Redesigning a minibinder against a Deinococcus peptidase C39

The target is peptidase C39 from Deinococcus, possibly a single domain of the protein.

Target sequence: MTAQAIVDFAPKVGMEARLYAGGSLDTVRTVIRLGLPLIARQSHIPRAGTVIPHWRVVVGYDDVRQQVYLMDPLLGDVQMSYSDFTRVWADHREQFALLYPPSWRVRAQQATG

Starting binder: MKLYKVKIIEKDGKEYEEKIPEEAMVLIDSDGDGTFVYVFPKDDKLYVARKYKDGRITAIALN

Predicted structure:
């Protein structure tokens, strides 16, 4: 799945999509607090020497346990440590997408600005 | 127009079924051995959904 496919499809259902790079855990915290999914580009590494790029949807976080909660098309519901999350996200320049209705545009801009 | 039956789980834990048009569901990613992950809008809210191999779809609200 390409990032451009998400961007191209969103208007067909009355939504907007924007692509970003350079996200951080603070980006995750802000976006999730606003009720938006963060669609992160990450590496899935099932074994040494095998790297499969994925889009994963961040649906939550827990600062006490230092974990991010994700919905992954292969692995299902995933809990990932902050260190693992940032490591496999860095492989893709911390790229992410936001997907939202137009009425949320200002909210989405605040989450990334 | 194809409708998918989706089990929706709201933030307060309330569960119910809704029929969602396939065209309203934005495919985020899939895996040949796994599931499909979608995002769709409904009633000025966003939902993240998983479609399982057996055809069941569950979705959670983010707000």
């Amino acid at each position: 799945m390409t990032a451009q496919a998400i961007v191209d499809f969103a208007p067909k259902v009355g939504m907007e999509a924007r692509l970003y790079a350079g996200g951080s855990l603070d980006t995750v915290r802000t976006v999730i607090r606003l009720g938006l999914p963060l669609i992160a580009r990450q590496s899935h590494i099932p074994r040494a020497g095998t790297v499969i790029p994925h889009w994963r949807v961040v649906v939550g976080y827990d600062d006490v346990r230092q974990q991010v909660y994700l919905m992954d098309p292969l692995l299902g519901d995933v809990q990932m440590s902050y260190s693992d999350f940032t490591r496999v996200w860095a492989d893709h320049r911390e790229q992410f997408a936001l997907l939202y209705p137009p009425s949320w545009r200002v909210r989405a801009q605040q989450a990334t600005g | 127009m194809k409708l998918y039956k989706v089990k929706i789980i709201e933030k307060d834990g309330k569960e119910y079924e809704e029929k969602i048009p396939e065209e309203a569901m934005v495919l985020i990613d899939s895996d040949g051995d796994g599931t499909f992950v979608y995002v769709f809008p409904k009633d000025d809210k966003l939902y993240v959904a998983r479609k399982y191999k057996d055809g069941r779809i569950t979705a959670i609200a983010l707000n």

All structures and binding outcomes here are computed predictions, and none has been tested by experiment.

The first design changes the binder's Leu46 to glutamate (Leu46Glu), and predicted affinity falls sharply. In the starting binder, Leu46 sits on a strand and rests against the target's Pro37 and Pro101. The variant cannot be placed reliably on the target. A likely reason is that a carboxylate gives up water there and finds only nonpolar rings in return. The starting binder remains the running best.

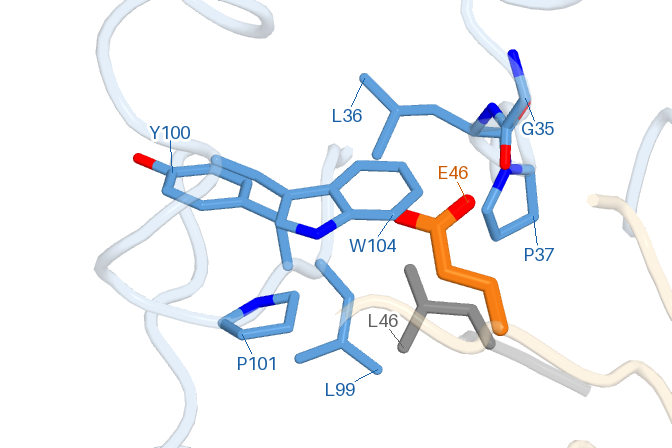
Leu46Glu, laid onto the earlier design's pose near target Pro37 and Pro101, with the old side chain gray, the new one orange and target residues blue. These views use one predicted model apiece and draw its polar contacts as dashes; the description keeps to bonds found in a majority of the models.

Ile28Leu with Ser30Asp leaves predicted affinity about the same. On its strand, binder Ile28 touches target Ile39 and Val57, whereas leucine reaches only Ile39. In the adjoining loop, Asp30 lies against target Pro73, which serine only grazed, but binder Asp29 loses its hydrogen bond to the backbone of target Trp55. These shifts may offset one another, and neither change is kept.

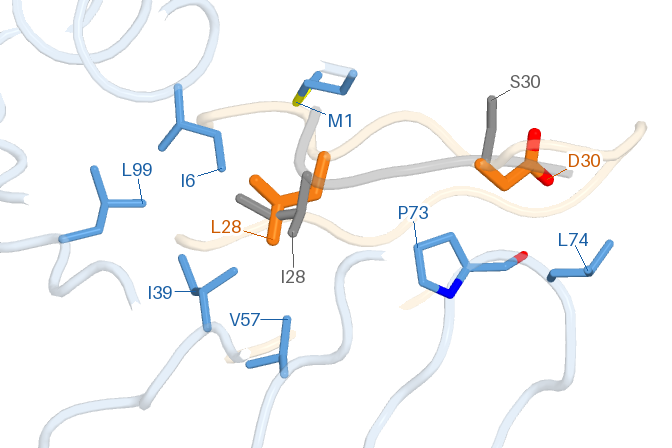
Ile28Leu and Ser30Asp, with target Ile39, Val57 and Pro73.

Val48Leu with Asn63Thr scores below the running best. The binder's strand residue Val48 fits against target Val57, Val59 and Met71, while its terminal Asn63 only brushes target Gly35 and Trp104. The variant has no dependable bound arrangement. Crowding by the longer leucine is plausible, though the pair does not isolate it. Both changes are dropped.

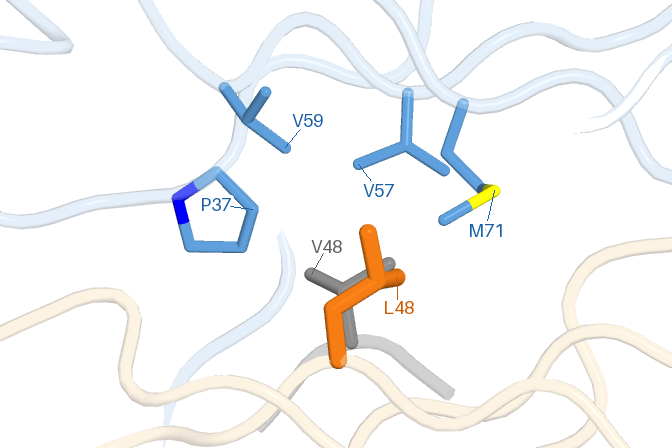
Val48Leu, with target Pro37, Val57, Val59 and Met71.

With Asp31Tyr and Ile60Val, the modelled interaction is essentially unchanged. The tyrosine, in a binder loop, retains aspartate's contact with target Leu74 and also reaches target Ile52. The smaller Val60 still touches target Val59 and Met71, although binder Arg50 loses touch with Met71. The added contact brings no net benefit, and the running best stands.

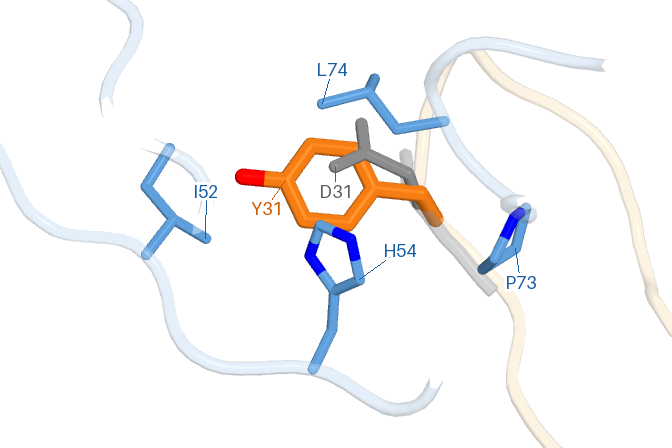
Asp31Tyr, with target Ile52, His54 and Leu74.

Ala24Leu with Val48Glu brings a large predicted loss. Ala24, in a binder loop, makes only glancing contact with target Val13, but Glu48 would put a charge against the nonpolar patch of target Val57, Val59 and Met71. No trustworthy complex emerges. Burying that charge is the likelier cause, and the design is discarded.

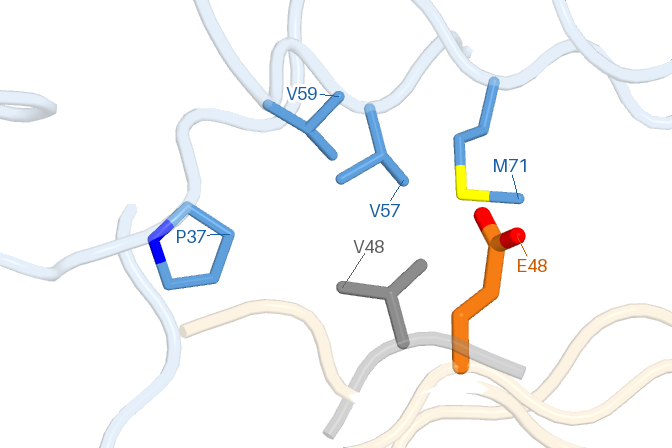
Val48Glu, with target Val57, Val59 and Met71.

The next design combines Ile28Tyr, Asp29Pro and Leu46Asp, and scores far below the running best. Its placement is uncertain, but each change has a possible cost. Tyrosine adds bulk where isoleucine met target Ile39 and Val57. Proline constrains a strand and removes the aspartate that bonded to the target's Trp55 backbone. Asp46 again brings charge to target Pro37 and Pro101. The blame cannot be divided, and none is kept.

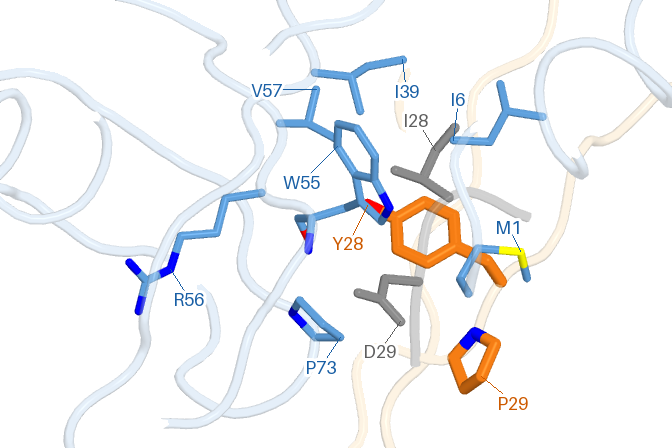
Ile28Tyr and Asp29Pro, laid onto the earlier design's pose, with target Ile39, Trp55, Val57 and Pro73.

Arg50Tyr increases predicted affinity. On its binder strand, arginine lies against target Met71 and Gly76, hydrogen-bonds to the backbone of target Asp72 and Gly76, and forms a salt bridge with target Asp77. Tyrosine preserves the packing and backbone bonds, and replaces the salt bridge with hydrogen bonds to Asp77's side chain and backbone. A rigid ring with a polar tip may serve this mixed surface at less cost in lost flexibility and hydration. This design becomes the running best.

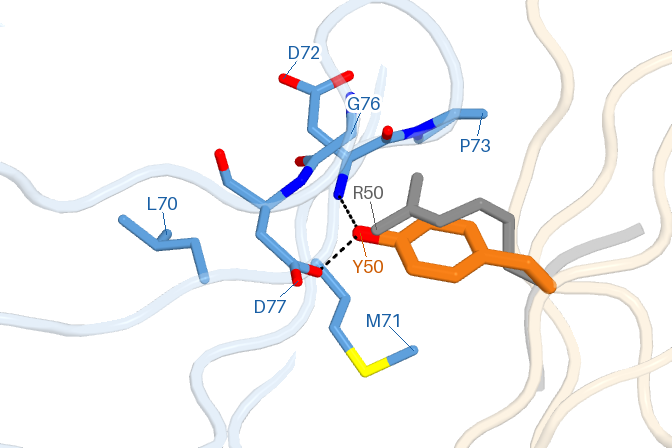
Arg50Tyr, with target Met71, Asp72, Gly76 and Asp77.

Glu23Lys, Val39Met and Pro41Leu together give a predicted gain. Binder Met39 keeps valine's contacts with target Pro37 and Leu99 and extends to target Ile39. On the same strand, Leu41 adds target Pro101 to proline's contact with target Met15. Lys23 stays at the fringe, near target Phe9 and Val13. Fuller coverage of the nonpolar surface probably helps, though no one change can be credited. All three are carried forward.

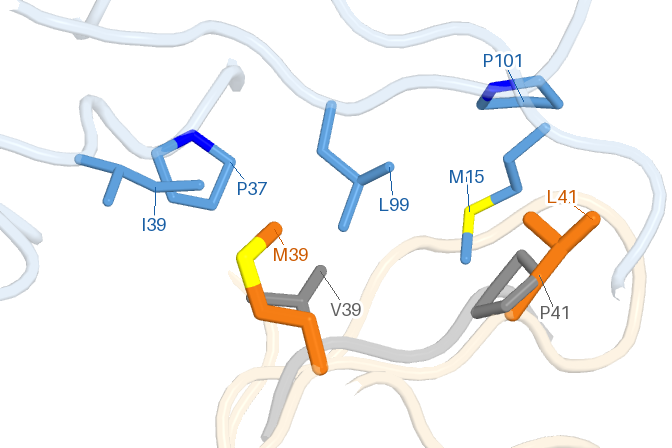
Val39Met and Pro41Leu, with target Met15, Pro37, Ile39, Leu99 and Pro101.

Under Leu27Met, Asp29Gly and Thr35Ser, the modelled interaction gets much weaker. In the running best, binder Leu27 and Asp29 touch target Met1, Asp29 bonds to the target's Trp55 backbone, and binder Thr35 leans on target Pro73. The variant yields no reliable complex. Glycine removes the bonding side chain and may loosen the strand, making it a reasonable suspect. The design is set aside.

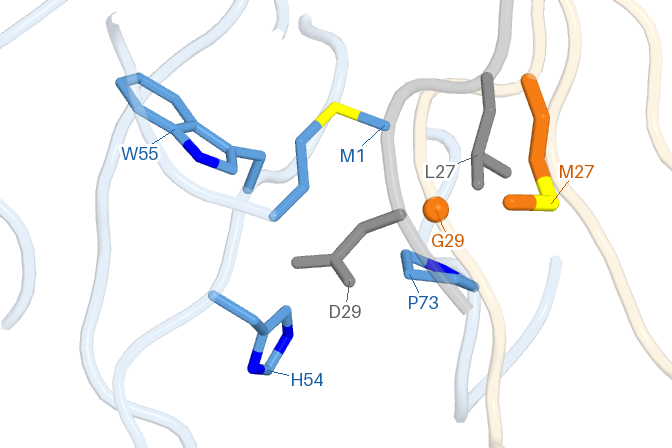
Asp29Gly and Leu27Met, with target Met1, Trp55 and Pro73.

Phe36Ala with Ile60Met scores above the running best. The altered strand residues do little to explain this: Phe36 had no consistent target contact, Ala36 only skims target Pro73, and Met60 gives up isoleucine's hold on target Val59 and Met71. The benefit may be indirect, since binder Thr35 regains a hydrogen bond to the Pro73 backbone and binder Val37 returns to Met71, although other contacts are lost. Both changes join the running best.

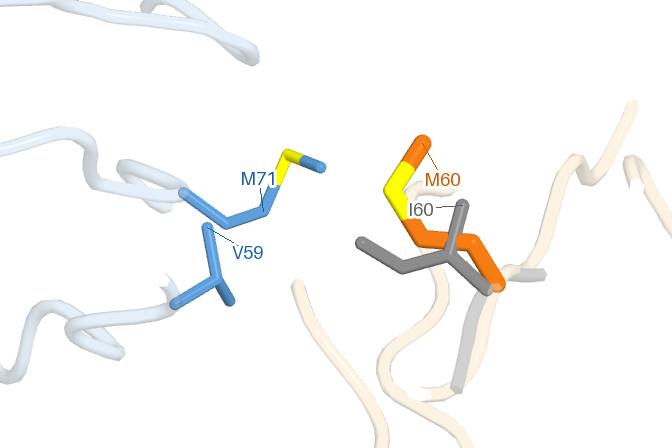
Ile60Met, with target Val59 and Met71.

Thr35Ser on its own makes no appreciable difference to predicted affinity. Either residue in this binder loop hydrogen-bonds to the backbone of target Pro73, so threonine's methyl group appears dispensable. This also makes serine an unlikely cause of the earlier loss that included it. Threonine stays.

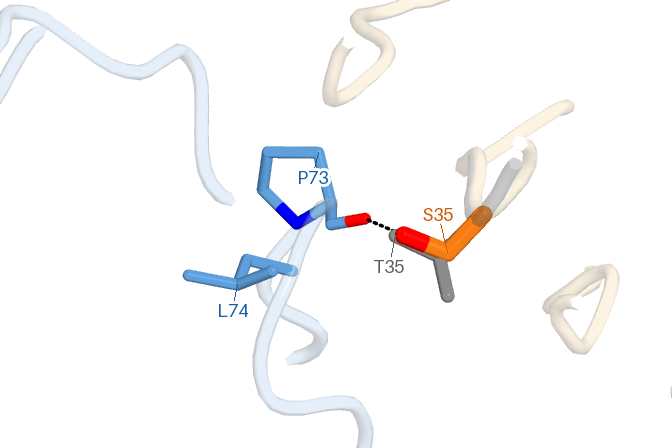
Thr35Ser, with target Pro73 and Leu74.

For Asp44Ile with Leu46Met, predicted affinity is much lower. Binder position 44 is a loop residue with only faint target contact in either form. Met46 retains leucine's contacts with target Met15 and Trp104 but loses target Pro37, and binder Val48 slips away from target Pro37 and Val59. Leucine's branched shape may be what seats this strand, although a contribution from Ile44 cannot be excluded. Neither change is adopted.

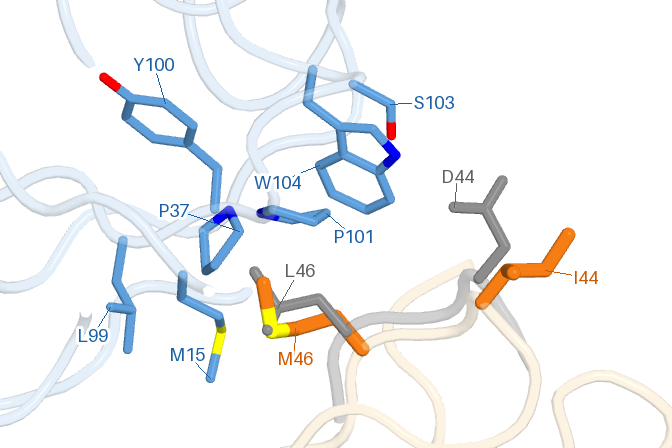
Leu46Met and Asp44Ile, with target Met15, Pro37, Ser103 and Trp104.

A design with Ala24Leu, Leu41Ile and Leu62Arg shows a steep predicted loss. Leu24 remains marginal beside target Val13, and Ile41 keeps target Pro101 while adding target Met15. Near the binder's end, Arg62 still meets target Pro37 and Val59 but loses leucine's contact with target Gly35. Charge on this nonpolar surface may be the cost, though the arginine is not tested alone. The running best is retained.

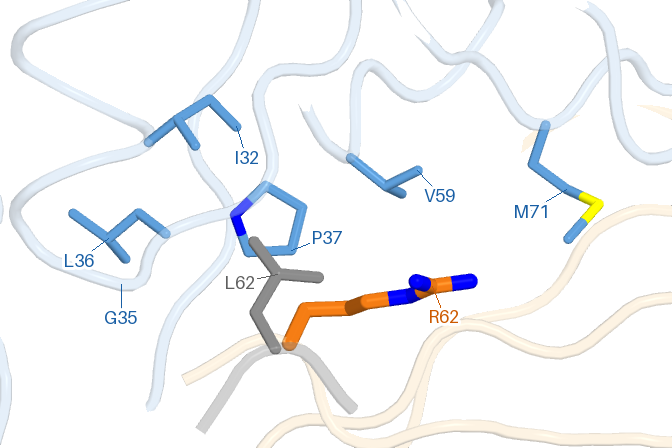
Leu62Arg, with target Gly35, Pro37 and Val59.

Pairing Ala24Leu with Thr35Ser leaves the predicted interaction about as strong as before. Leu24 hardly reaches target Val13, and Ser35 maintains the bond to the target's Pro73 backbone. Leucine thus seems tolerated at binder position 24, which shifts suspicion in the earlier losses to the changes that accompanied it. The pair is not carried forward.

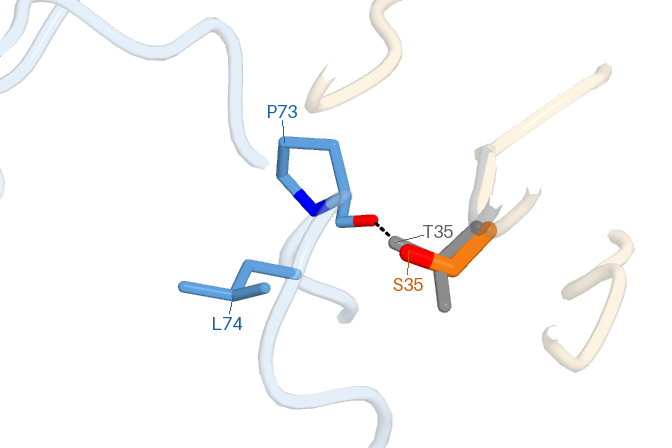
Thr35Ser beside target Pro73 and Leu74.

Asp29Gly, Thr35Pro and Tyr50Arg decrease predicted affinity greatly. Gly29 loses the bond to the target's Trp55 backbone, and Pro35, lacking a hydroxyl, trades the bond to target Pro73 for contact with target Gly76. Arg50 restores the salt bridge with target Asp77 but lacks the bond that tyrosine makes, in the running best, to the target's Leu74 backbone. New backbone bonds from binder Gly34 to Pro73 and Leu74 evidently do not compensate. All three changes are rejected.

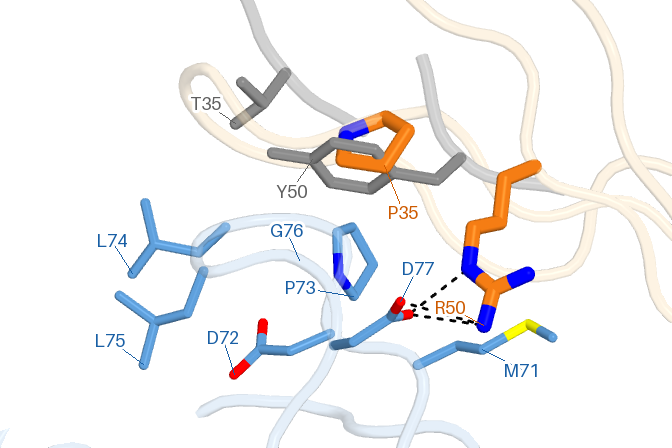
Tyr50Arg and Thr35Pro, with target Met71, Pro73, Leu74, Gly76 and Asp77.

With Asp33Tyr and Met39Tyr, the modelled interaction weakens markedly. In the binder loop, Asp33 grazed target Leu74, and tyrosine finds no lasting partner. Tyr39 keeps methionine's contacts with target Pro37, Ile39, Val57 and Leu99 and adds target Met15. However, binder Asp29, Asp31 and Leu46 lose target Pro73, Leu74 and Trp104, respectively. The bulky ring may fit at the expense of the surrounding interface, or Tyr33 may disturb its loop. Neither is kept.

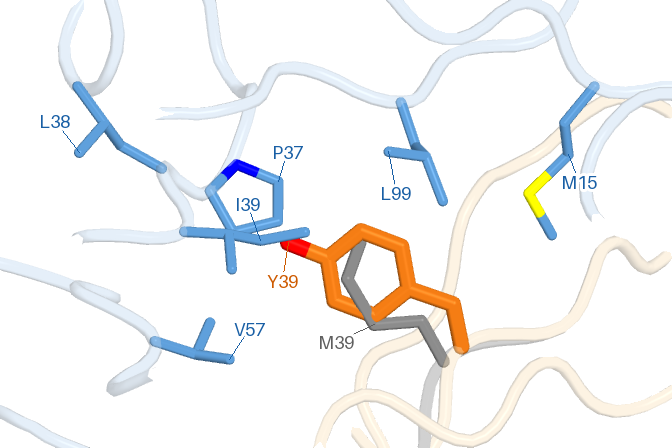
Met39Tyr, with target Met15, Pro37, Ile39, Val57 and Leu99.

The best design overall carries Glu23Lys, Phe36Ala, Val39Met, Pro41Leu, Arg50Tyr and Ile60Met. Its predicted affinity is far higher than the starting binder's, and its interface is modelled with confidence.

Final binder: MKLYKVKIIEKDGKEYEEKIPEKAMVLIDSDGDGTAVYMFLKDDKLYVAYKYKDGRITAMALN

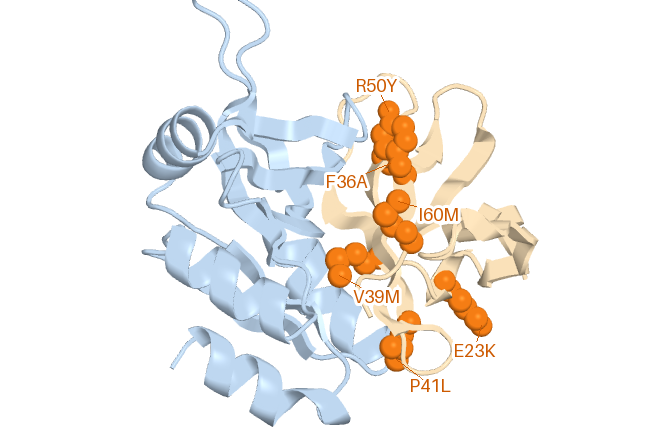
The whole final complex, with the target pale blue, the binder pale orange and side chains that differ from the start as orange spheres.

Against this target, the predictions favor a binder sheet of well-fitted nonpolar side chains. Binder Val26, Ile28, Met39 and Leu41 cover target Phe9, Ile39, Val57, Leu99 and Pro101, while binder Val37, Leu46, Val48 and Leu62 cover the surface around target Pro37, Val59, Met71 and Trp104. Beside these, the predictions favor hydrogen bonds to the target's backbone: binder Asp29 to Trp55, a small hydroxyl residue at binder position 35 to Pro73, and binder Tyr50, preferred over arginine, to the loop around Leu74.

The clearest thing to avoid is negative charge at binder position 46. Evidence from combined changes also argues against methionine there, charge at 48 or 62, extra bulk at 48, tyrosine at 39, and glycine or proline at 29. Binder positions 24 and 31 appear more forgiving, but larger side chains there bring no predicted gain.